# Substitutions in a minibinder against an Enterobacterales histidine kinase

Target, a histidine kinase from Enterobacterales: MEQITSTESQLAESFKDLGAQYASEREVLSKIYNDLSHKNNTISNKDIILALLQLLEEEKDVIKLDIYRQALEIVVQQTPDDASY

Starting minibinder: SSLAGAIAARNKRKLEITKKVIKIVGSGVIDELRKRVKSPKRRARLIKENEAQVKKLVRQAEKIFAKGPVSDEGYIIIKVTAAKILINEFLKGQ

A model of the two together, with the target as the first chain:
Amino acid sequence: MEQITSTESQLAESFKDLGAQYASEREVLSKIYNDLSHKNNTISNKDIILALLQLLEEEKDVIKLDIYRQALEIVVQQTPDDASY
Amino acid sequence: SSLAGAIAARNKRKLEITKKVIKIVGSGVIDELRKRVKSPKRRARLIKENEAQVKKLVRQAEKIFAKGPVSDEGYIIIKVTAAKILINEFLKGQ
């Protein structure tokens, strides 16, 4: 019964070999989640995916585009698609 | 052969994620159509047209990926373009 309050710490440890790569993506996802929570009580992975797709359309910075693309892959892999289609 | 196998596996993964994105965006468009379109007959028609467009975009993605490995840049463009088509065709002006 520990470490619920240190979720970001646990994620960094799980990805030690790749941790720096995923830290930016998780920061982006956290910001999107927080921004959406001001408008809604319930936030689905679908909402996050749509927000990421808009960021990908608007952004011109290649480094940010790569971060958004990788963040999108993370969320899409966690989203069951066959249940709704 | 081993290198070719790794390239094909990565390309297949890109395709699978692309198909999931198209389907998820289509589902999101349907959710918005149910909120925004009050006429049951018009709503049902738009949902059916959206489902047909999702299938068309999935098939187009399959054709693109079948021709060879897709670059990371192309992979971004395909997902964003497909999402833009679905959102603009069915939600703009609704």

All structures and outcomes below were computed predictions, not measurements.

## Variant 1: A82G

Ala82, in binder helix 3, made no steady target contact. With A82G in place, the binder was predicted to fall far short of the starting design. No reliable binding pose emerged. Contacts did not explain the loss, though flexible glycine may have destabilized the helix.

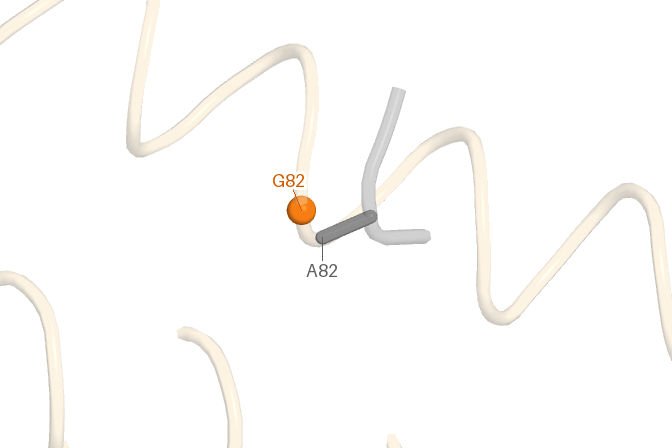
A82G, with no target residue near enough to draw; close-ups show old side chains in gray, new ones in orange and target residues in blue. These views use one predicted model apiece and draw its polar contacts as dashes; the description keeps to bonds found in a majority of the models.

## Variant 2: D31T

Asp31, in binder helix 1, formed a salt bridge with target Lys46. The D31T variant was computed to bind much more weakly than the current lead, still the starting design. Its placement was uncertain, perhaps because neutral threonine could not replace the charge pair.

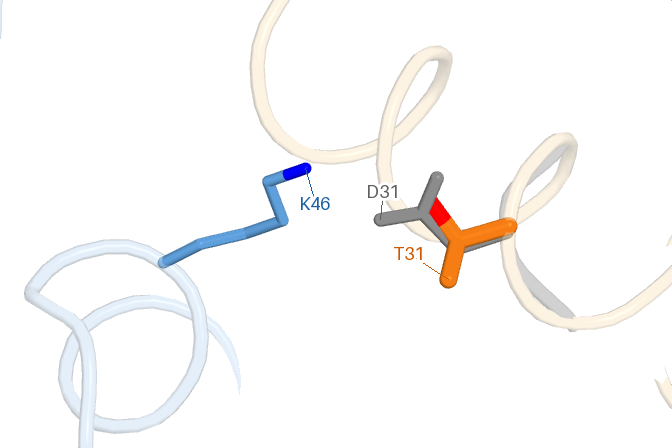
D31T laid onto the earlier pose, with target Lys46.

## Variant 3: D31E

D31E lengthened the same binder side chain opposite target Lys46 while keeping its charge. Modeling suggested looser binding than the current lead's. No dependable pose resulted, but the milder loss than with threonine hinted that both charge and reach mattered.

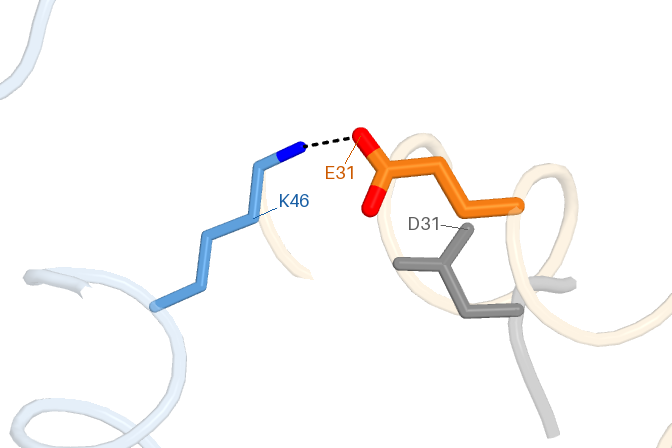
D31E beside target Lys46.

## Variant 4: K20T

Lys20, in binder helix 1, hydrogen-bonded to the target backbone at Val76 and Thr79 and lay against Val76 and Asp81. With K20T, the target was expected to be held far more weakly. The pose was unresolved; threonine was probably too short to reach that backbone.

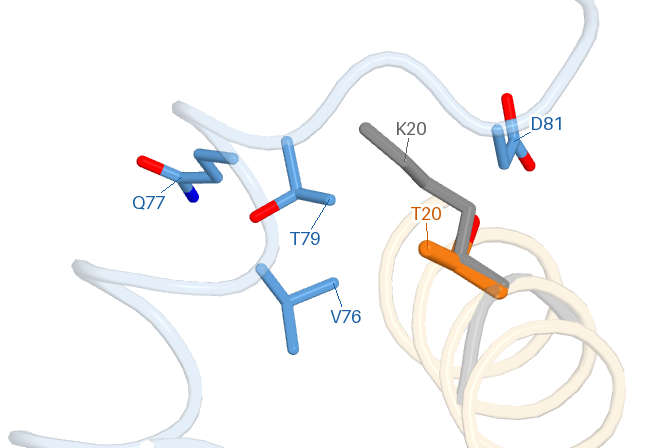
K20T overlaid on the earlier pose, with target Val76, Thr79 and Asp81.

## Variant 5: V80L

Val80, in binder helix 3, rested against target Leu56 and Glu57. Under V80L, the predicted interface became much weaker. The binder could not be placed reliably, possibly because leucine crowded a snug site.

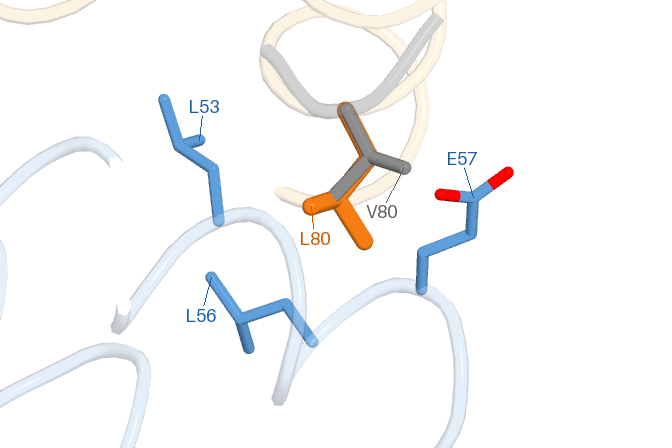
V80L laid onto the earlier pose, with target Leu53, Leu56 and Glu57.

## Variant 6: I24V

Ile24, in binder helix 1, nestled among target Lys46, Ile49 and Thr79. For I24V, binding was expected to drop sharply relative to the current lead. No convincing complex emerged, suggesting that even one methyl group's worth of packing mattered here.

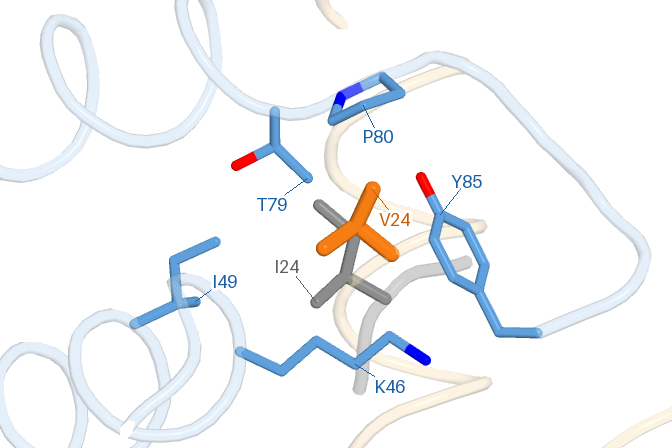
I24V among target Lys46, Ile49, Thr79, Pro80 and Tyr85.

## Variant 7: Y75K

Tyr75, in binder helix 3, lay across target Arg69 and Glu73 and hydrogen-bonded to the latter. With Y75K, the binder was predicted to underperform the current lead. Its pose was uncertain. Lysine might pair with Glu73, but probably sacrificed the ring's packing and repelled Arg69.

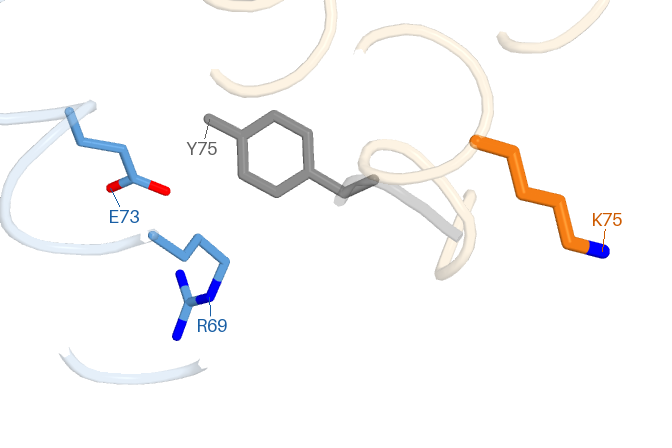
Y75K overlaid on the earlier pose, with target Arg69 and Glu73.

## Variant 8: R13N

Arg13, in binder helix 1, hydrogen-bonded to target Gln77. When evaluated, R13N had far weaker computed binding than the current lead. No trustworthy pose was found; asparagine can hydrogen-bond, but likely lacked the necessary reach or charge.

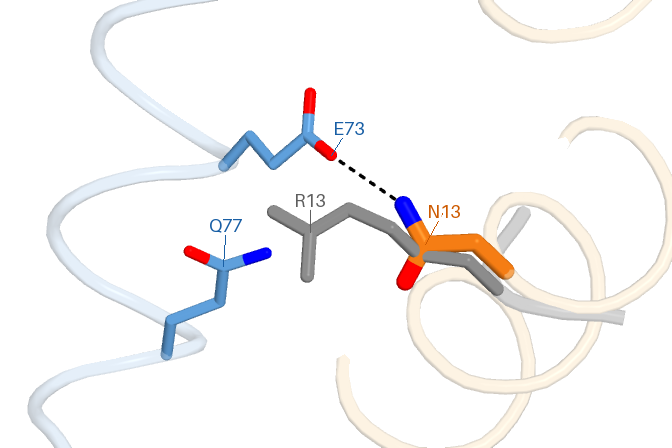
R13N near target Glu73 and Gln77.

## Variant 9: I24E

I24E put an acid where binder Ile24 touched target Lys46, Ile49 and Thr79. Modeling suggested that it greatly loosened binding. The complex was poorly defined, and burying a charge beside Ile49 plausibly cost more than any attraction to Lys46 returned.

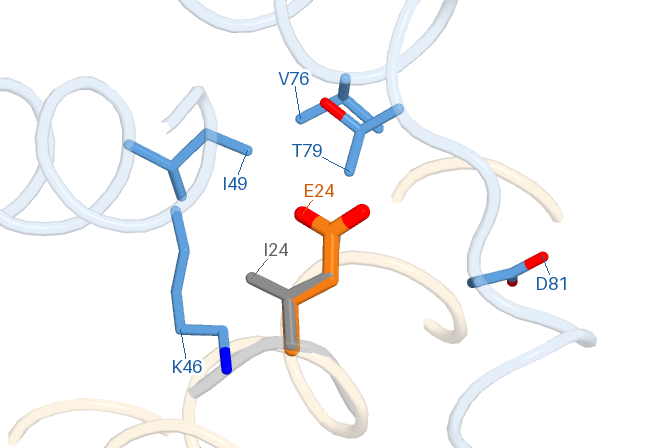
I24E laid onto the earlier pose, with target Lys46, Ile49 and Thr79.

## Variant 10: D72L

Asp72, in binder helix 3, had no consistent target partner. With D72L, a weaker hold on the target was expected. No reliable pose emerged, and the contacts offered no explanation.

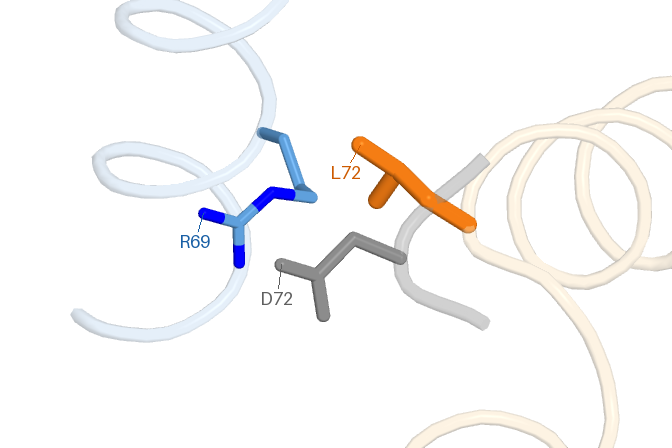
D72L near target Arg69.

## Variant 11: K20F

K20F placed an aromatic ring where binder Lys20 bonded to the backbone of target Val76 and Thr79. Under this substitution, the modeled interface became far weaker. Placement was uncertain. Together with K20T, this suggested a need for a long hydrogen-bond donor, which bulk could not replace.

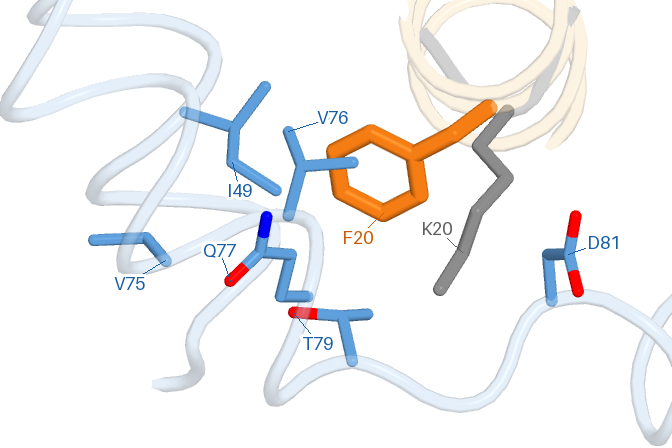
K20F overlaid on the earlier pose, with target Val76, Thr79 and Asp81.

## Variant 12: E51K

Glu51, in binder helix 2, only grazed target Tyr85. For E51K, binding was expected to increase, and this variant became the current lead. Lys51 settled against Tyr85, while binder Asn50 gained a hydrogen bond to the same tyrosine. A positive charge may also have better suited this target loop, which carries Asp81 and Asp82.

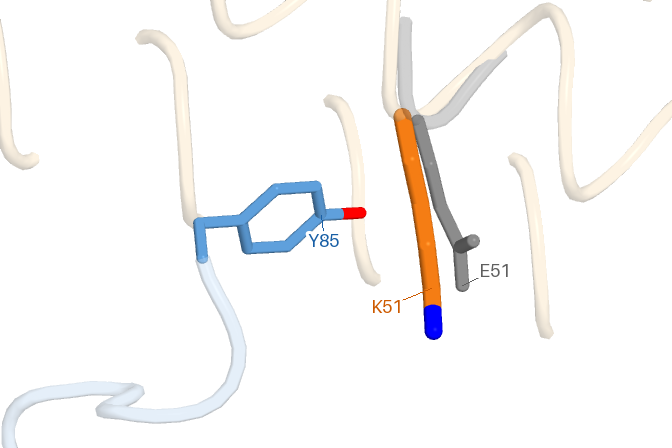
E51K beside target Tyr85.

## Variant 13: I17Y

Ile17, in binder helix 1, touched target Glu73. With I17Y in place, the binder was predicted to trail the current lead by a wide margin. Tyr17 contacted target Glu73 and Val76, but binder Val21 lost target Leu53, and binder Tyr75 lost its packing against target Arg69 and Glu73. The larger ring probably wedged neighboring surfaces apart.

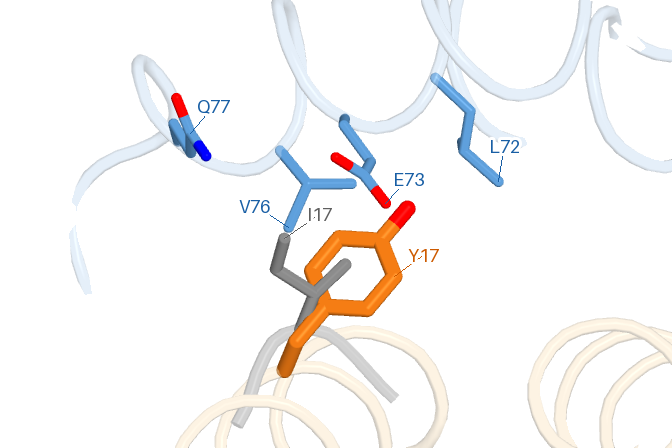
I17Y with target Leu72, Glu73, Val76 and Gln77.

## Variant 14: K23R

Lys23, in binder helix 1, leaned on target Tyr85. The K23R variant was computed to bind more strongly than the current lead, and the substitution was kept alongside E51K. Arg23 formed a salt bridge with target Asp81, likely helped by arginine's longer reach and broader charged tip.

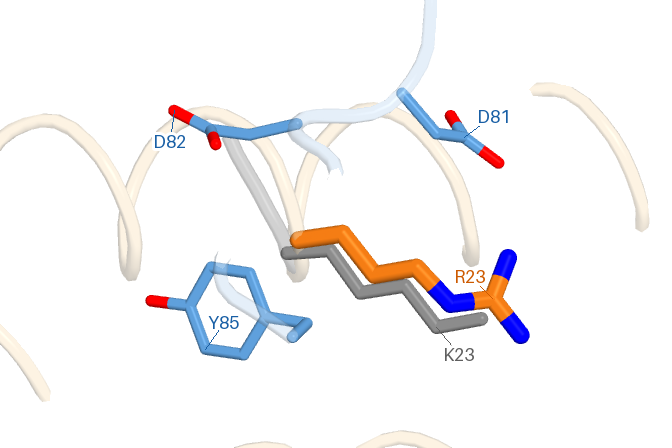
K23R with target Asp81, Asp82 and Tyr85.

## Variant 15: V80A

V80A trimmed the binder valine that met target Leu56 and Glu57. Modeling pointed to much looser binding than the current lead's. No dependable pose remained. Since leucine had also fared badly, the site appeared to require a side chain of about valine's size.

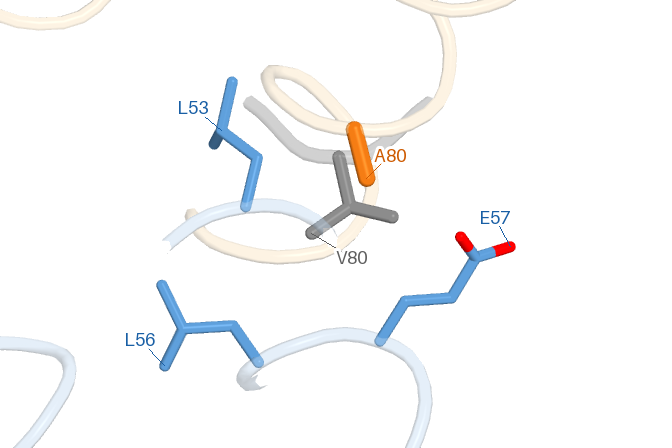
V80A facing target Leu53, Leu56 and Glu57.

## Variant 16: I30R

Ile30, in binder helix 1, sat against target Tyr85. With I30R, the target was expected to be held more tightly, and the substitution joined E51K and K23R in the current lead.

Arg30 kept the Tyr85 contact and added a salt bridge to target Asp82 and a hydrogen bond to target Ser84. Binder Lys20 switched from packing against target Asp81 to forming a salt bridge with it, while binder Arg23 lost that bridge. Binder Ser27 also lost a backbone hydrogen bond with Tyr85. The gains apparently outweighed these losses and Arg30's closeness to the target's positive Lys46.

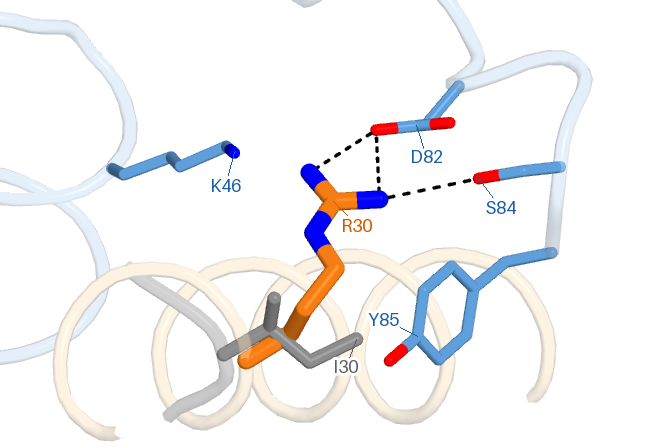
I30R with target Lys46, Asp82, Ser84 and Tyr85.

## Variant 17: R13E

In the current lead, binder Arg13 formed a salt bridge with target Glu73. Under R13E, the predicted interface became weaker. Glu13 sat near Glu73, probably turning attraction into repulsion. Binder Arg10 took up a bridge to Glu73, perhaps cushioning the loss, while binder Gly26 and Ser27 lost contacts with target Tyr85.

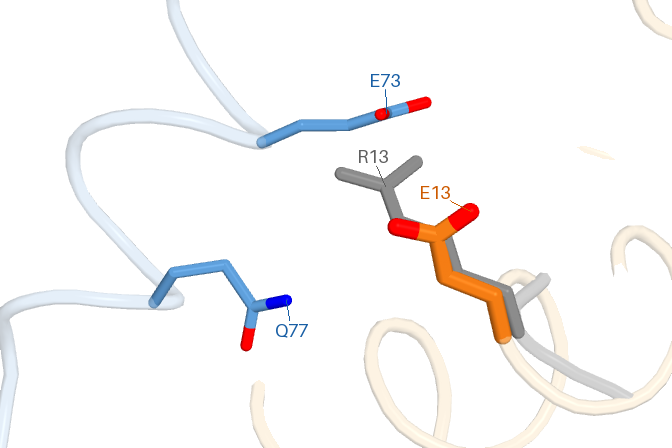
R13E near target Glu73 and Gln77.

## Variant 18: K51E

K51E restored the original glutamate where binder Lys51 rested on target Tyr85. Binding was expected to decrease steeply relative to the current lead. Glu51 still touched Tyr85, and binder Lys20 gained packing against target Asp81, so contacts did not explain the drop. Longer-range repulsion from the acidic loop would fit both substitutions at this position.

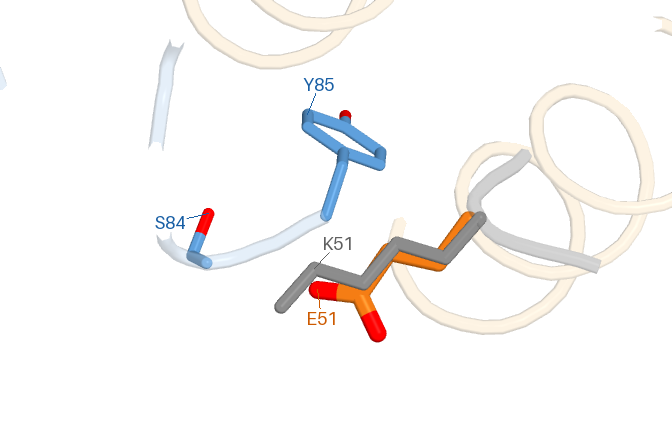
K51E with target Ser84 and Tyr85.

## Final design

The best design was variant 16, carrying K23R, I30R and E51K. It ranked far above the start, with a confidently predicted interface.

Final sequence: SSLAGAIAARNKRKLEITKKVIRIVGSGVRDELRKRVKSPKRRARLIKENKAQVKKLVRQAEKIFAKGPVSDEGYIIIKVTAAKILINEFLKGQ

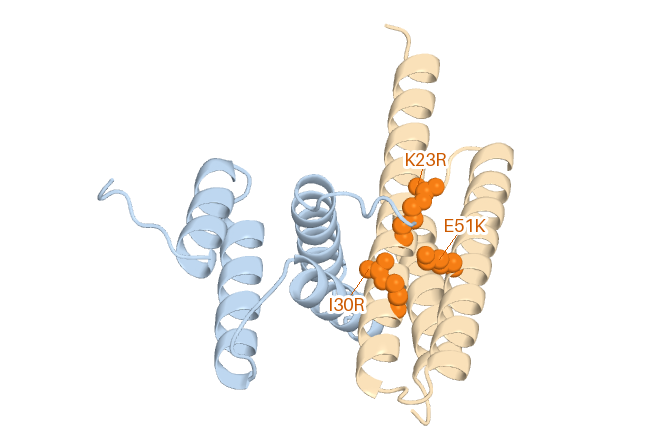
The final complex, with the target pale blue, the binder pale orange and the K23R, I30R and E51K side chains as orange spheres.

## What this target wants from a binder

Along the target loop from Asp81 to Tyr85, the predictions favored long, positive binder side chains: Arg23, Arg30 and Lys51. All three touched Tyr85 in the final complex, while binder Lys20 and Arg30 paired with target Asp81 and Asp82, respectively. Lys20 also bonded to the target backbone, and neither threonine nor phenylalanine could stand in for it.

Against the target helices, the predictions favored closely fitted hydrophobic residues at binder Ile17, Ile24 and Val80, and a hydrogen-bonding ring at Tyr75. Charge preferences were local, with binder Arg13 facing target Glu73 and binder Asp31 facing target Lys46.

The predictions disfavored acids at binder positions 13, 24 and 51, a bulky ring at 17, shortening Ile24, resizing Val80 and replacing Asp31, even with glutamate. Leucine at 72 and glycine at 82 also fared poorly, although the residues they replaced had made no steady target contact.